User: The target is an ArsR family transcriptional regulator from Halobacteria.

Target sequence: MNGRQSKRADEPTPRDHGHDGQPELADISTETVCDLLGDRYARRLLTLLVERPRTGRELIEETDMSRPTVYRRLGRLRTSGLVRTETELDTDGHHRNRFYATVNGCDFAVGDTGIETRVRPSDDDRSGRGGSITSGHDE

Starting minibinder: SRVIKEIQEEFLPLFKELVSEGRIEDKEEQKELVRSFLEKGFSEKEMLEAIEEFVEIIKKRFPHLEDDADMFHGSFLDALEEVLKE

Computed backbone of the complex, before any changes:
Amino acid sequence: MNGRQSKRADEPTPRDHGHDGQPELADISTETVCDLLGDRYARRLLTLLVERPRTGRELIEETDMSRPTVYRRLGRLRTSGLVRTETELDTDGHHRNRFYATVNGCDFAVGDTGIETRVRPSDDDRSGRGGSITSGHDE
Amino acid sequence: SRVIKEIQEEFLPLFKELVSEGRIEDKEEQKELVRSFLEKGFSEKEMLEAIEEFVEIIKKRFPHLEDDADMFHGSFLDALEEVLKE
Repeated sequence: MNGRQSKRADEPTPRDHGHDGQPELADISTETVCDLLGDRYARRLLTLLVERPRTGRELIEETDMSRPTVYRRLGRLRTSGLVRTETELDTDGHHRNRFYATVNGCDFAVGDTGIETRVRPSDDDRSGRGGSITSGHDE
Repeated sequence: SRVIKEIQEEFLPLFKELVSEGRIEDKEEQKELVRSFLEKGFSEKEMLEAIEEFVEIIKKRFPHLEDDADMFHGSFLDALEEVLKE
């Protein structure tokens, strides 16, 4: 029985994400998750980023939040590990950040020491079969 | 105005370091800078004016760093708030 080596999708990729490929989301404290999810601006930004990655300008345009409000929350989300960035070279040669959610859900449970949380990492299964056909990938 | 310019002069080397290292949102060094400003007697209002003016200068002179400037601004506001609560 070798199910202890992660039961990801069978063939496409190995199971080496245990400690090399991703930040350790289990290190995010319950208090941090609750504080961020209790902030309506952070929730709104995270919701949009779970849908698809976005630049800061797109987030400002889609939320009617002020630029400082957006970037203040993006900083908190990024520091917490719930959001990451990649720098892109845009069509005019300028660098700009694209923001990505690192999670796609969160589970809460009442335990002996209070509320326990576990975040669900974004699935790294990027199989091109179904995803590349849908328009949801091309924004 | 002189205090504002002095504060901005301290922002620049930190901004350059954080940009070059890809750590623009890292507020821990900004918290140390805030503590230094408070020890010198600079006010919260002066720090807020200085960061706003600094960001405008960066965006005007280096428009390709606009996102970095905005990120620096946001993390500085968090650093300031956290240090003032200590």

All structures and binding outcomes here are computed rather than measured.

With the starting design as the reference, what does the binder edit Gly74Ala do?

Reply: Gly74Ala is predicted to weaken binding. Gly74, in the binder's fourth helix, only grazes target Arg72. The added methyl group may lack room in this particular arrangement, but the variant has no reliable pose to confirm that. The reference keeps its glycine.

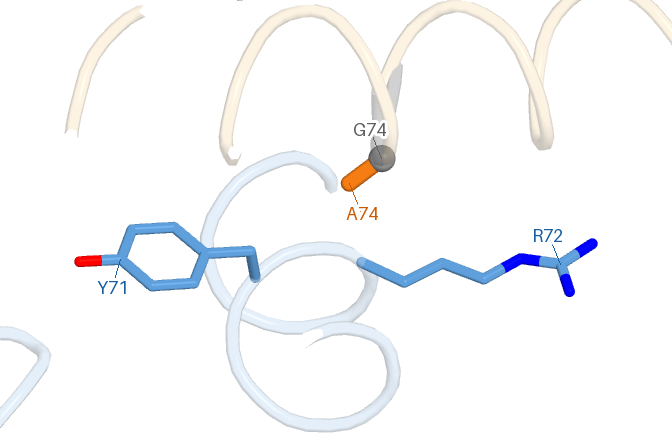
Gly74Ala near target Tyr71 and Arg72, with the old side chain gray, the new one orange and target residues blue. Only one of the repeated predictions is pictured each time, with dashes for its possible hydrogen bonds; some don't hold up in repeat predictions, and the text doesn't count them.

User: What about Asp70Ile?

Reply: Asp70Ile comes out far behind in the prediction. Asp70, also in helix 4, rests against target Arg67 and Tyr71 and forms a salt bridge with that arginine. The variant cannot be placed with confidence, but a branched hydrocarbon offers nothing to balance arginine's charge, which is a plausible cost.

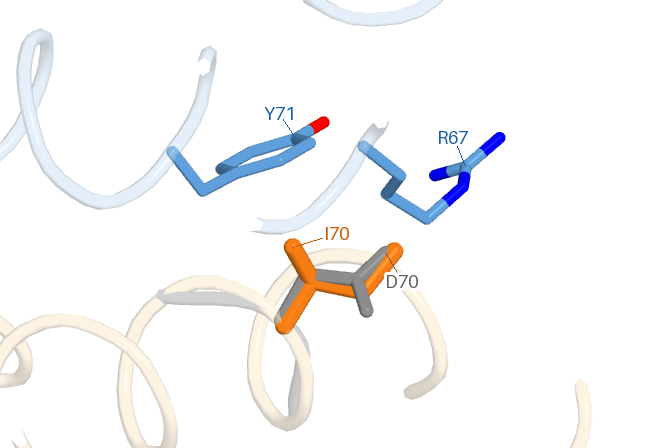
Asp70Ile beside target Arg67 and Tyr71.

User: And Val3Ile, Leu38Lys and Met71Ile together?

Reply: Together they are predicted to destabilize the complex greatly. Val3 in helix 1 and Leu38 in helix 2 make no consistent target contact, whereas Met71 in helix 4 lies against target Tyr71, Leu74, Gly75 and Phe99. No clear binding mode remains. Isoleucine may fit that patch less well than flexible methionine, or Lys38 may disturb the binder's fold; the effects cannot be separated.

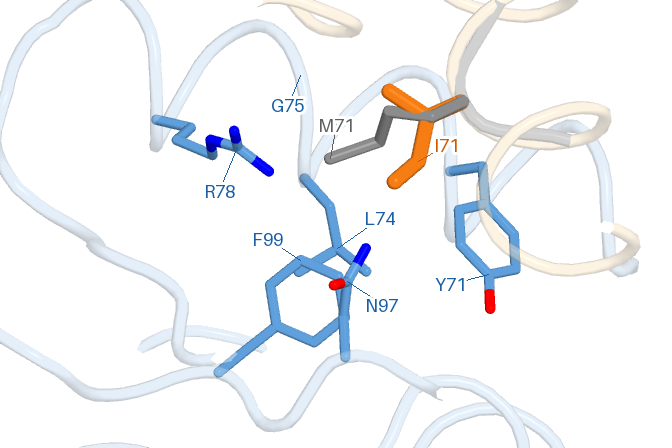
Met71Ile among target Tyr71, Leu74, Gly75 and Phe99.

User: How do Asp70Glu, Asp78Lys and Glu81Asp fare?

Reply: This variant is expected to be a much weaker binder, and its pose is uncertain. In the reference, Asp70 pairs with target Arg67, while Asp78 and Glu81, further along helix 4, both pair with target Arg72 and Arg76. Lys78 would bring a positive charge toward those arginines, and the other edits alter the reach of two acids. Any of them could contribute.

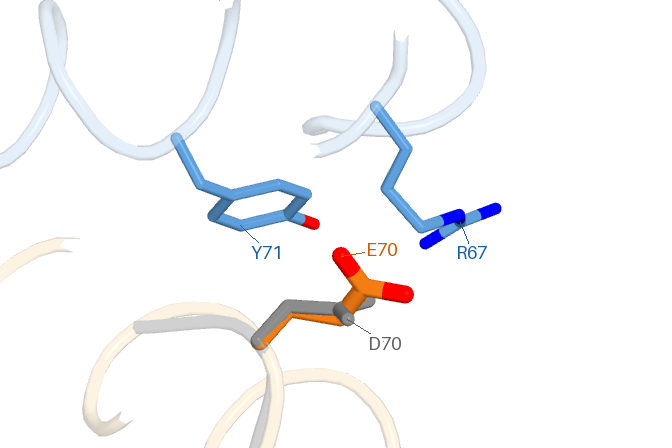
Asp70Glu beside target Arg67 and Tyr71.

User: What does Asp78Glu do alone?

Reply: Asp78Glu is predicted to impair binding. Aspartate here sits against target Arg72 and Arg76 and makes salt bridges to both. Glutamate keeps the charge and adds just one methylene, yet yields no dependable pose, suggesting that the placement of the carboxylate matters.

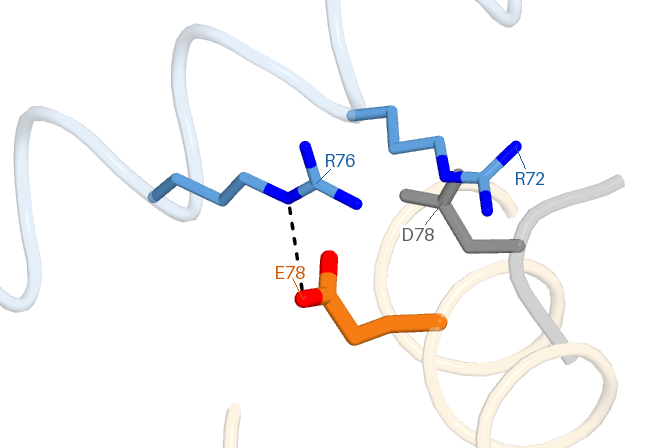
Asp78Glu with target Arg72 and Arg76.

User: What about Glu25Gln, Asp67Glu and Gly74Asp?

Reply: The prediction puts this trio far behind, with no settled pose. The binder's loop residue Glu25 forms a salt bridge with target Arg78, which neutral glutamine cannot keep. Asp67 in helix 4 hydrogen-bonds to target Tyr71 and the backbone of target Asn97, and glutamate changes its reach. Aspartate at binder position 74 adds bulk and charge close to target Arg72. No single edit can be blamed.

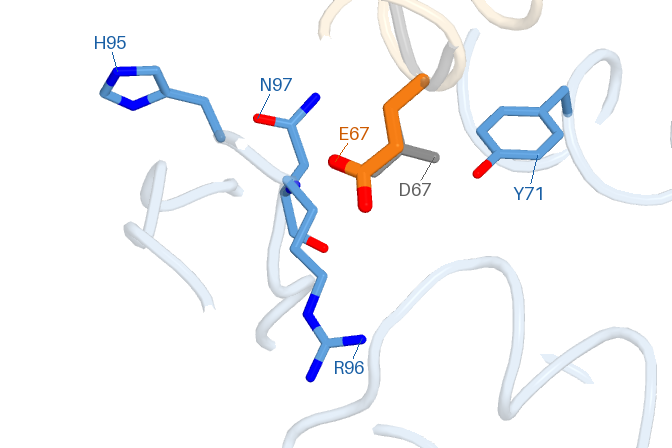
Asp67Glu near target Tyr71, Arg96 and Asn97.

User: And Glu25Ala, Asp78Glu and Glu81Asp?

Reply: These are predicted to destabilize the complex, so the starting design is still the reference. Ala25 cannot pair with target Arg78, and the two acids facing target Arg72 and Arg76 exchange lengths. The new contacts are uncertain. Since Asp78Glu falls behind by itself, this says little about the other two edits.

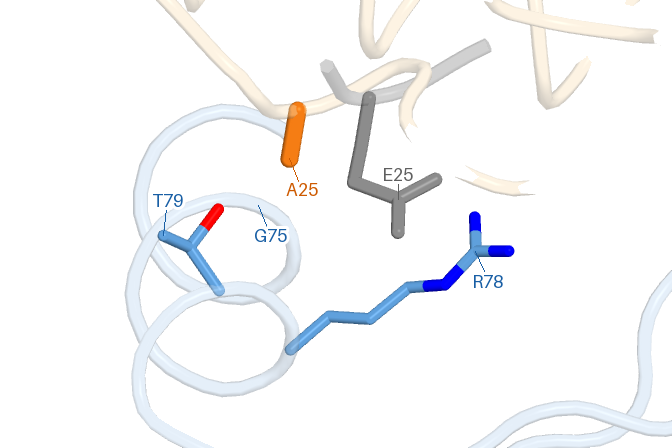
Glu25Ala near target Gly75, Arg78 and Thr79.

User: What happens with Lys16Glu, His64Lys and Asp67Glu?

Reply: This combination is predicted to strengthen binding and becomes the reference. The binder shifts on the target. Glu67 retains the hydrogen bonds to target Tyr71 and the Asn97 backbone, and now also packs against that tyrosine. In a binder loop, Lys64 leans on target His94 as the histidine does, while position 16 in helix 1 has no lasting contact either way.

The longer acid's extra packing may help, though the three edits share the credit. Its presence here also suggests that Glu25Gln or Gly74Asp accounts for the earlier setback involving Asp67Glu.

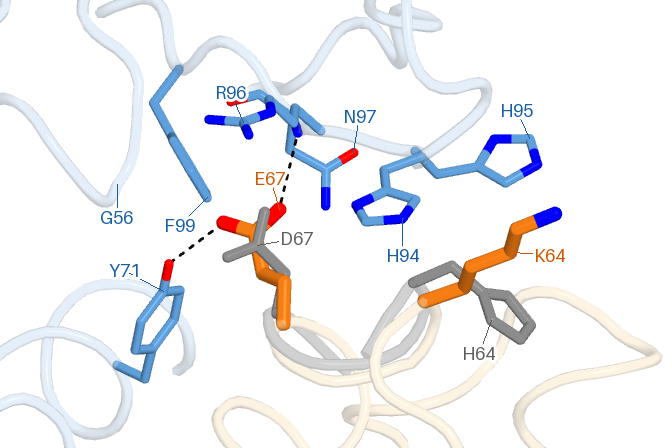
Asp67Glu and His64Lys with target Tyr71, His94 and Asn97.

User: On that reference, what does Glu67Arg do?

Reply: Glu67Arg is predicted to impair binding severely, leaving no trustworthy pose. Glutamate can accept hydrogen bonds from target Tyr71 and the Asn97 backbone. Arginine's side chain is a larger, positively charged donor, so it probably cannot take over that role.

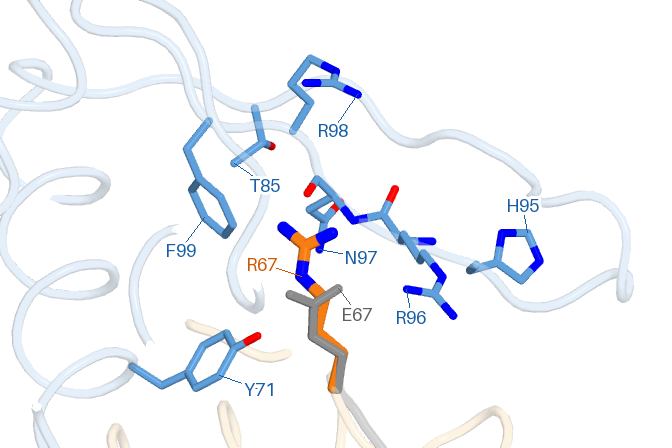
Glu67Arg near target Tyr71, Arg96, Asn97 and Phe99.

User: How about Glu25Ala, Glu66Pro and Glu67Ala?

Reply: A much weaker binder is expected. The edits remove three carboxylates: Glu25 pairs with target Arg78, Glu66 pairs with target Arg67, and Glu67 hydrogen-bonds to target Tyr71 and the Asn97 backbone. Proline might also alter the start of helix 4. With no firm placement for the variant and three simultaneous edits, the individual costs are unknown.

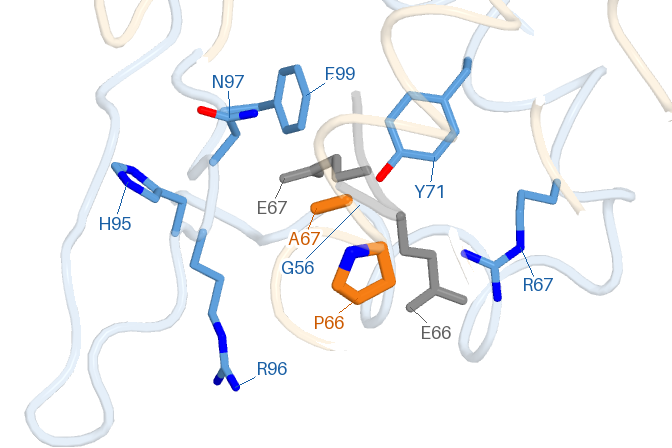
Glu67Ala and Glu66Pro near target Arg67, Tyr71 and Asn97.

User: What does Lys59Arg do?

Reply: Lys59Arg comes out ahead in the prediction and is carried forward. This helix 3 position holds a positive charge near target Arg67 both before and after, so its own contacts do not explain the gain. Elsewhere, binder Glu67 adds a hydrogen bond to target Asn97, while binder Met71 loses touch with target Phe99. A small readjustment of the interface may be responsible.

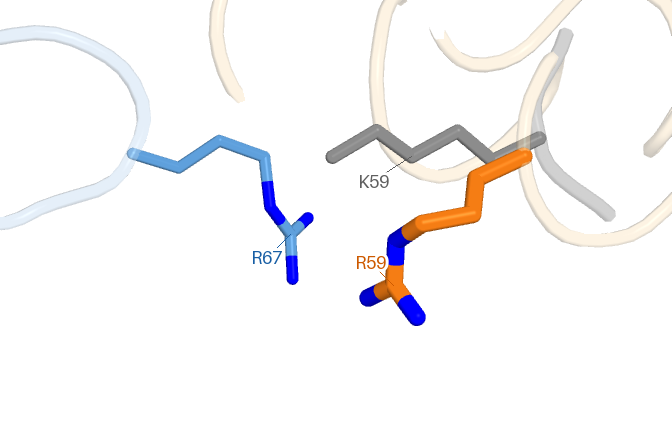
Lys59Arg beside target Arg67.

User: And Glu67Val, Asp70Ser and Asp78Asn?

Reply: They are predicted to weaken binding sharply, and the pose becomes unclear. Valine's side chain cannot make Glu67's hydrogen bonds to target Tyr71 and Asn97. Serine offers less surface than Asp70 to target Arg67 and Tyr71. Asparagine resembles Asp78 in shape but cannot form its salt bridges with target Arg72 and Arg76. Losing three acids probably suits this arginine-rich surface poorly.

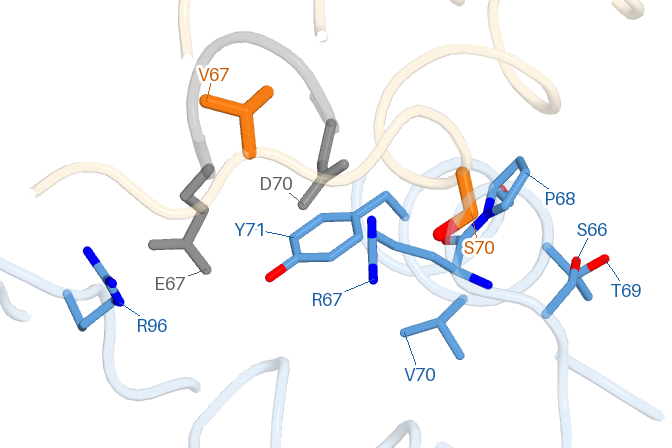
Glu67Val and Asp70Ser near target Arg67, Pro68 and Tyr71.

User: What about Glu25Arg, Glu67Tyr and Asp70Ser?

Reply: This variant lands far behind in the prediction and adopts a different pose. Binder position 25 gives up its salt bridge with target Arg78 and lies against the like-charged target Arg67. Tyr67 and Ser70 find no regular partners, so the old hydrogen bonds and packing around target Tyr71 are gone. The edits together seem to remove what holds the original orientation.

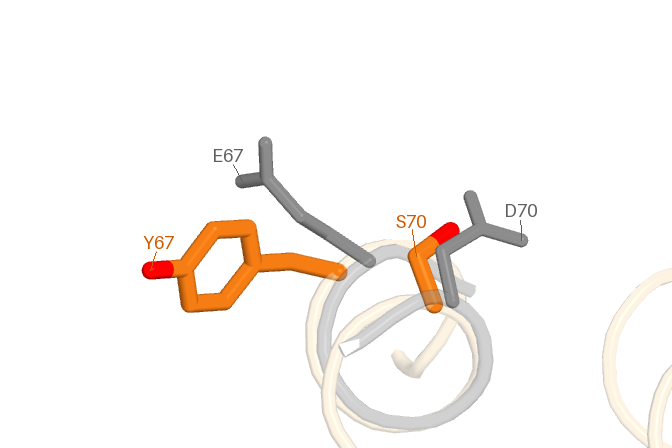
Glu67Tyr and Asp70Ser, with the old binder laid onto the new pose.

User: What does Gly74Ala do on the current reference?

Reply: Here Gly74Ala is predicted to stabilize the complex, and it joins the reference. Where glycine only brushes target Tyr71 and Arg72, alanine nestles against both. Binder Arg59 also gains packing with target Arg67, and binder Glu66 gains a salt bridge with target Arg57.

The same edit falls behind on the starting design. The intervening edits and shift in pose may have made a place for the methyl group, so a rejected edit can deserve another look once its surroundings change.

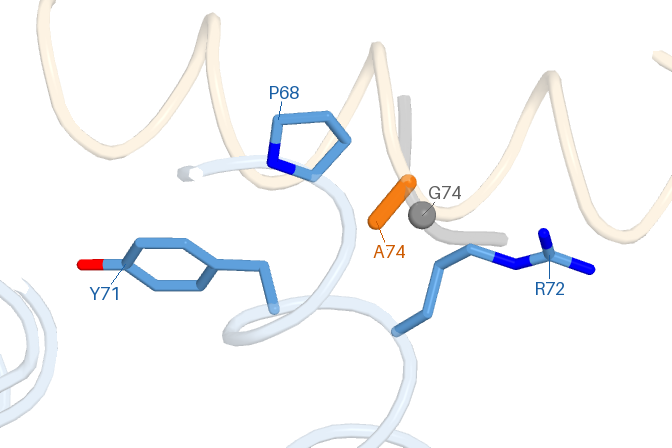
Gly74Ala with target Pro68, Tyr71 and Arg72.

User: How does Gln8Met fare?

Reply: Gln8Met leaves predicted binding essentially unchanged and is not kept. Neither side chain at this helix 1 position engages the target consistently, which fits the lack of effect.

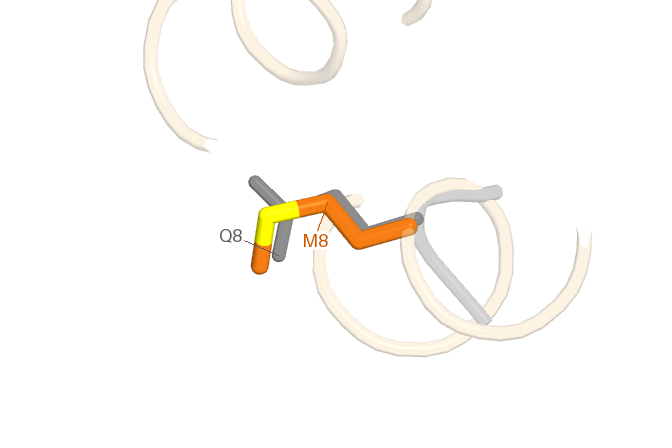
Gln8Met, with no target residue near enough to draw.

User: And Lys85Ala?

Reply: Lys85Ala comes out about level in the prediction, so the reference keeps lysine. The pose shifts, but neither residue at this end of helix 4 holds a contact with the target.

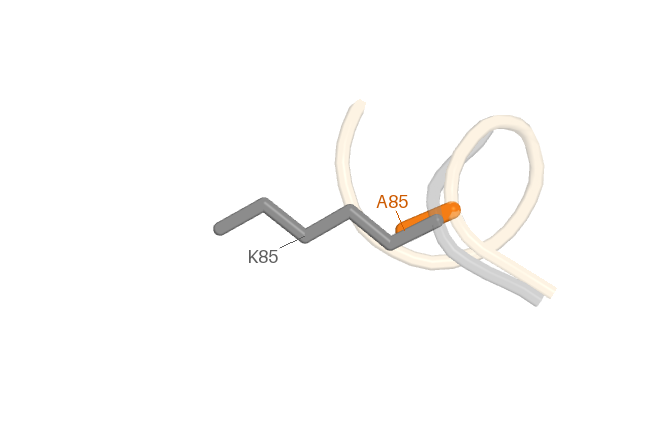
Lys85Ala, with no target residue close enough to show.

User: What happens with Asp78Arg?

Reply: Asp78Arg is predicted to destabilize the complex substantially. The salt bridges to target Arg72 and Arg76 disappear, and a positive charge now sits near the latter. Binder Arg59 also loses its packing with target Arg67, and binder Glu66 its bridge to target Arg57. Local repulsion plausibly loosens more distant parts of the interface.

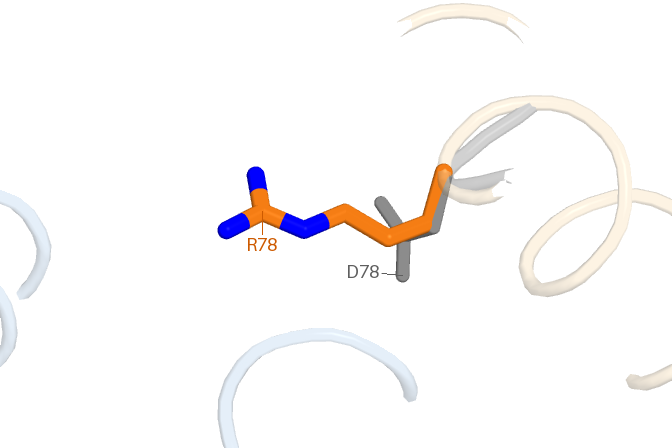
Asp78Arg, with the old binder laid onto the new pose.

User: What about Asp78Tyr?

Reply: With Asp78Tyr, the design is expected to be a far weaker binder, and no convincing pose emerges. A bulky neutral ring cannot replace the salt bridges to target Arg72 and Arg76. Given the glutamate and arginine results too, this site appears to need both negative charge and a short side chain.

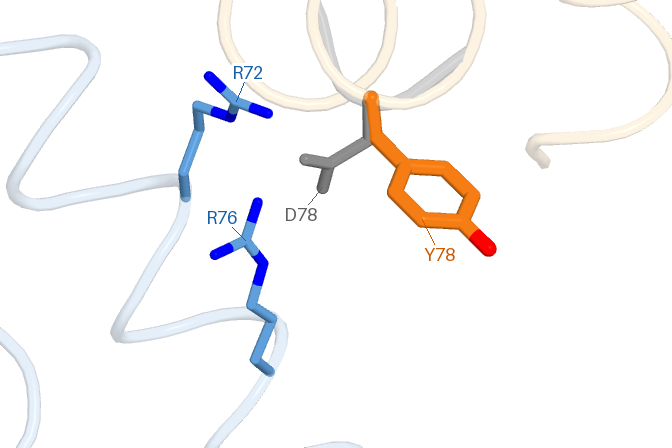
Asp78Tyr beside target Arg72 and Arg76.

User: Which design is best overall, and what does this target want from a binder?

Reply: The best carries Lys16Glu, Lys59Arg, His64Lys, Asp67Glu and Gly74Ala. It is expected to be a much stronger binder than the start, and its interface is modelled with confidence.

Final sequence: SRVIKEIQEEFLPLFEELVSEGRIEDKEEQKELVRSFLEKGFSEKEMLEAIEEFVEIIRKRFPKLEEDADMFHASFLDALEEVLKE

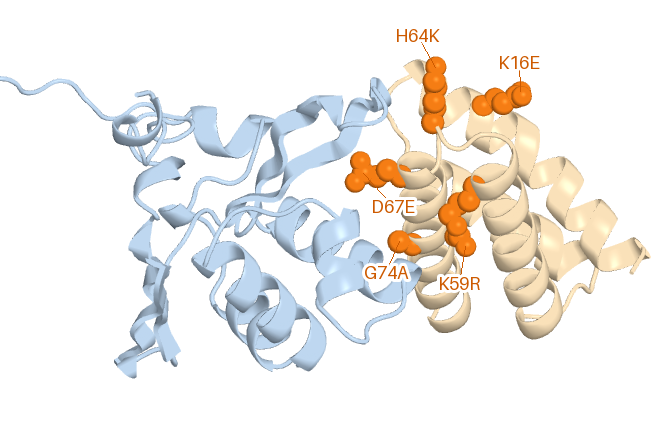
The final complex, with the target pale blue, the binder pale orange and side chains that differ from the start as orange spheres.

The predictions favor an acidic face on helix 4 set against the target's arginines. Binder Glu66 pairs with target Arg57 and Arg67, Asp70 with target Arg67, Asp78 with target Arg72 and Arg76, and Glu81 with target Arg72, while the loop's Glu25 reaches target Arg78. Single edits give the clearest support for Asp70, Asp78 and also Glu67, which hydrogen-bonds to target Tyr71 and Asn97.

Close packing fills in between the charges: binder Met71 meets target Tyr71, His73 and Leu77 meet target Pro68, and Ala74 fits against target Tyr71 and Arg72. That small alanine is favored only with the other retained edits present. At the edges, the predictions prefer arginine to lysine at binder position 59, while Lys64, against target His94, is supported only as part of a group.

They disfavor a positive charge at binder position 67 or 78, a longer or aromatic side chain at 78, isoleucine in place of Asp70, and removing several interface acids at once.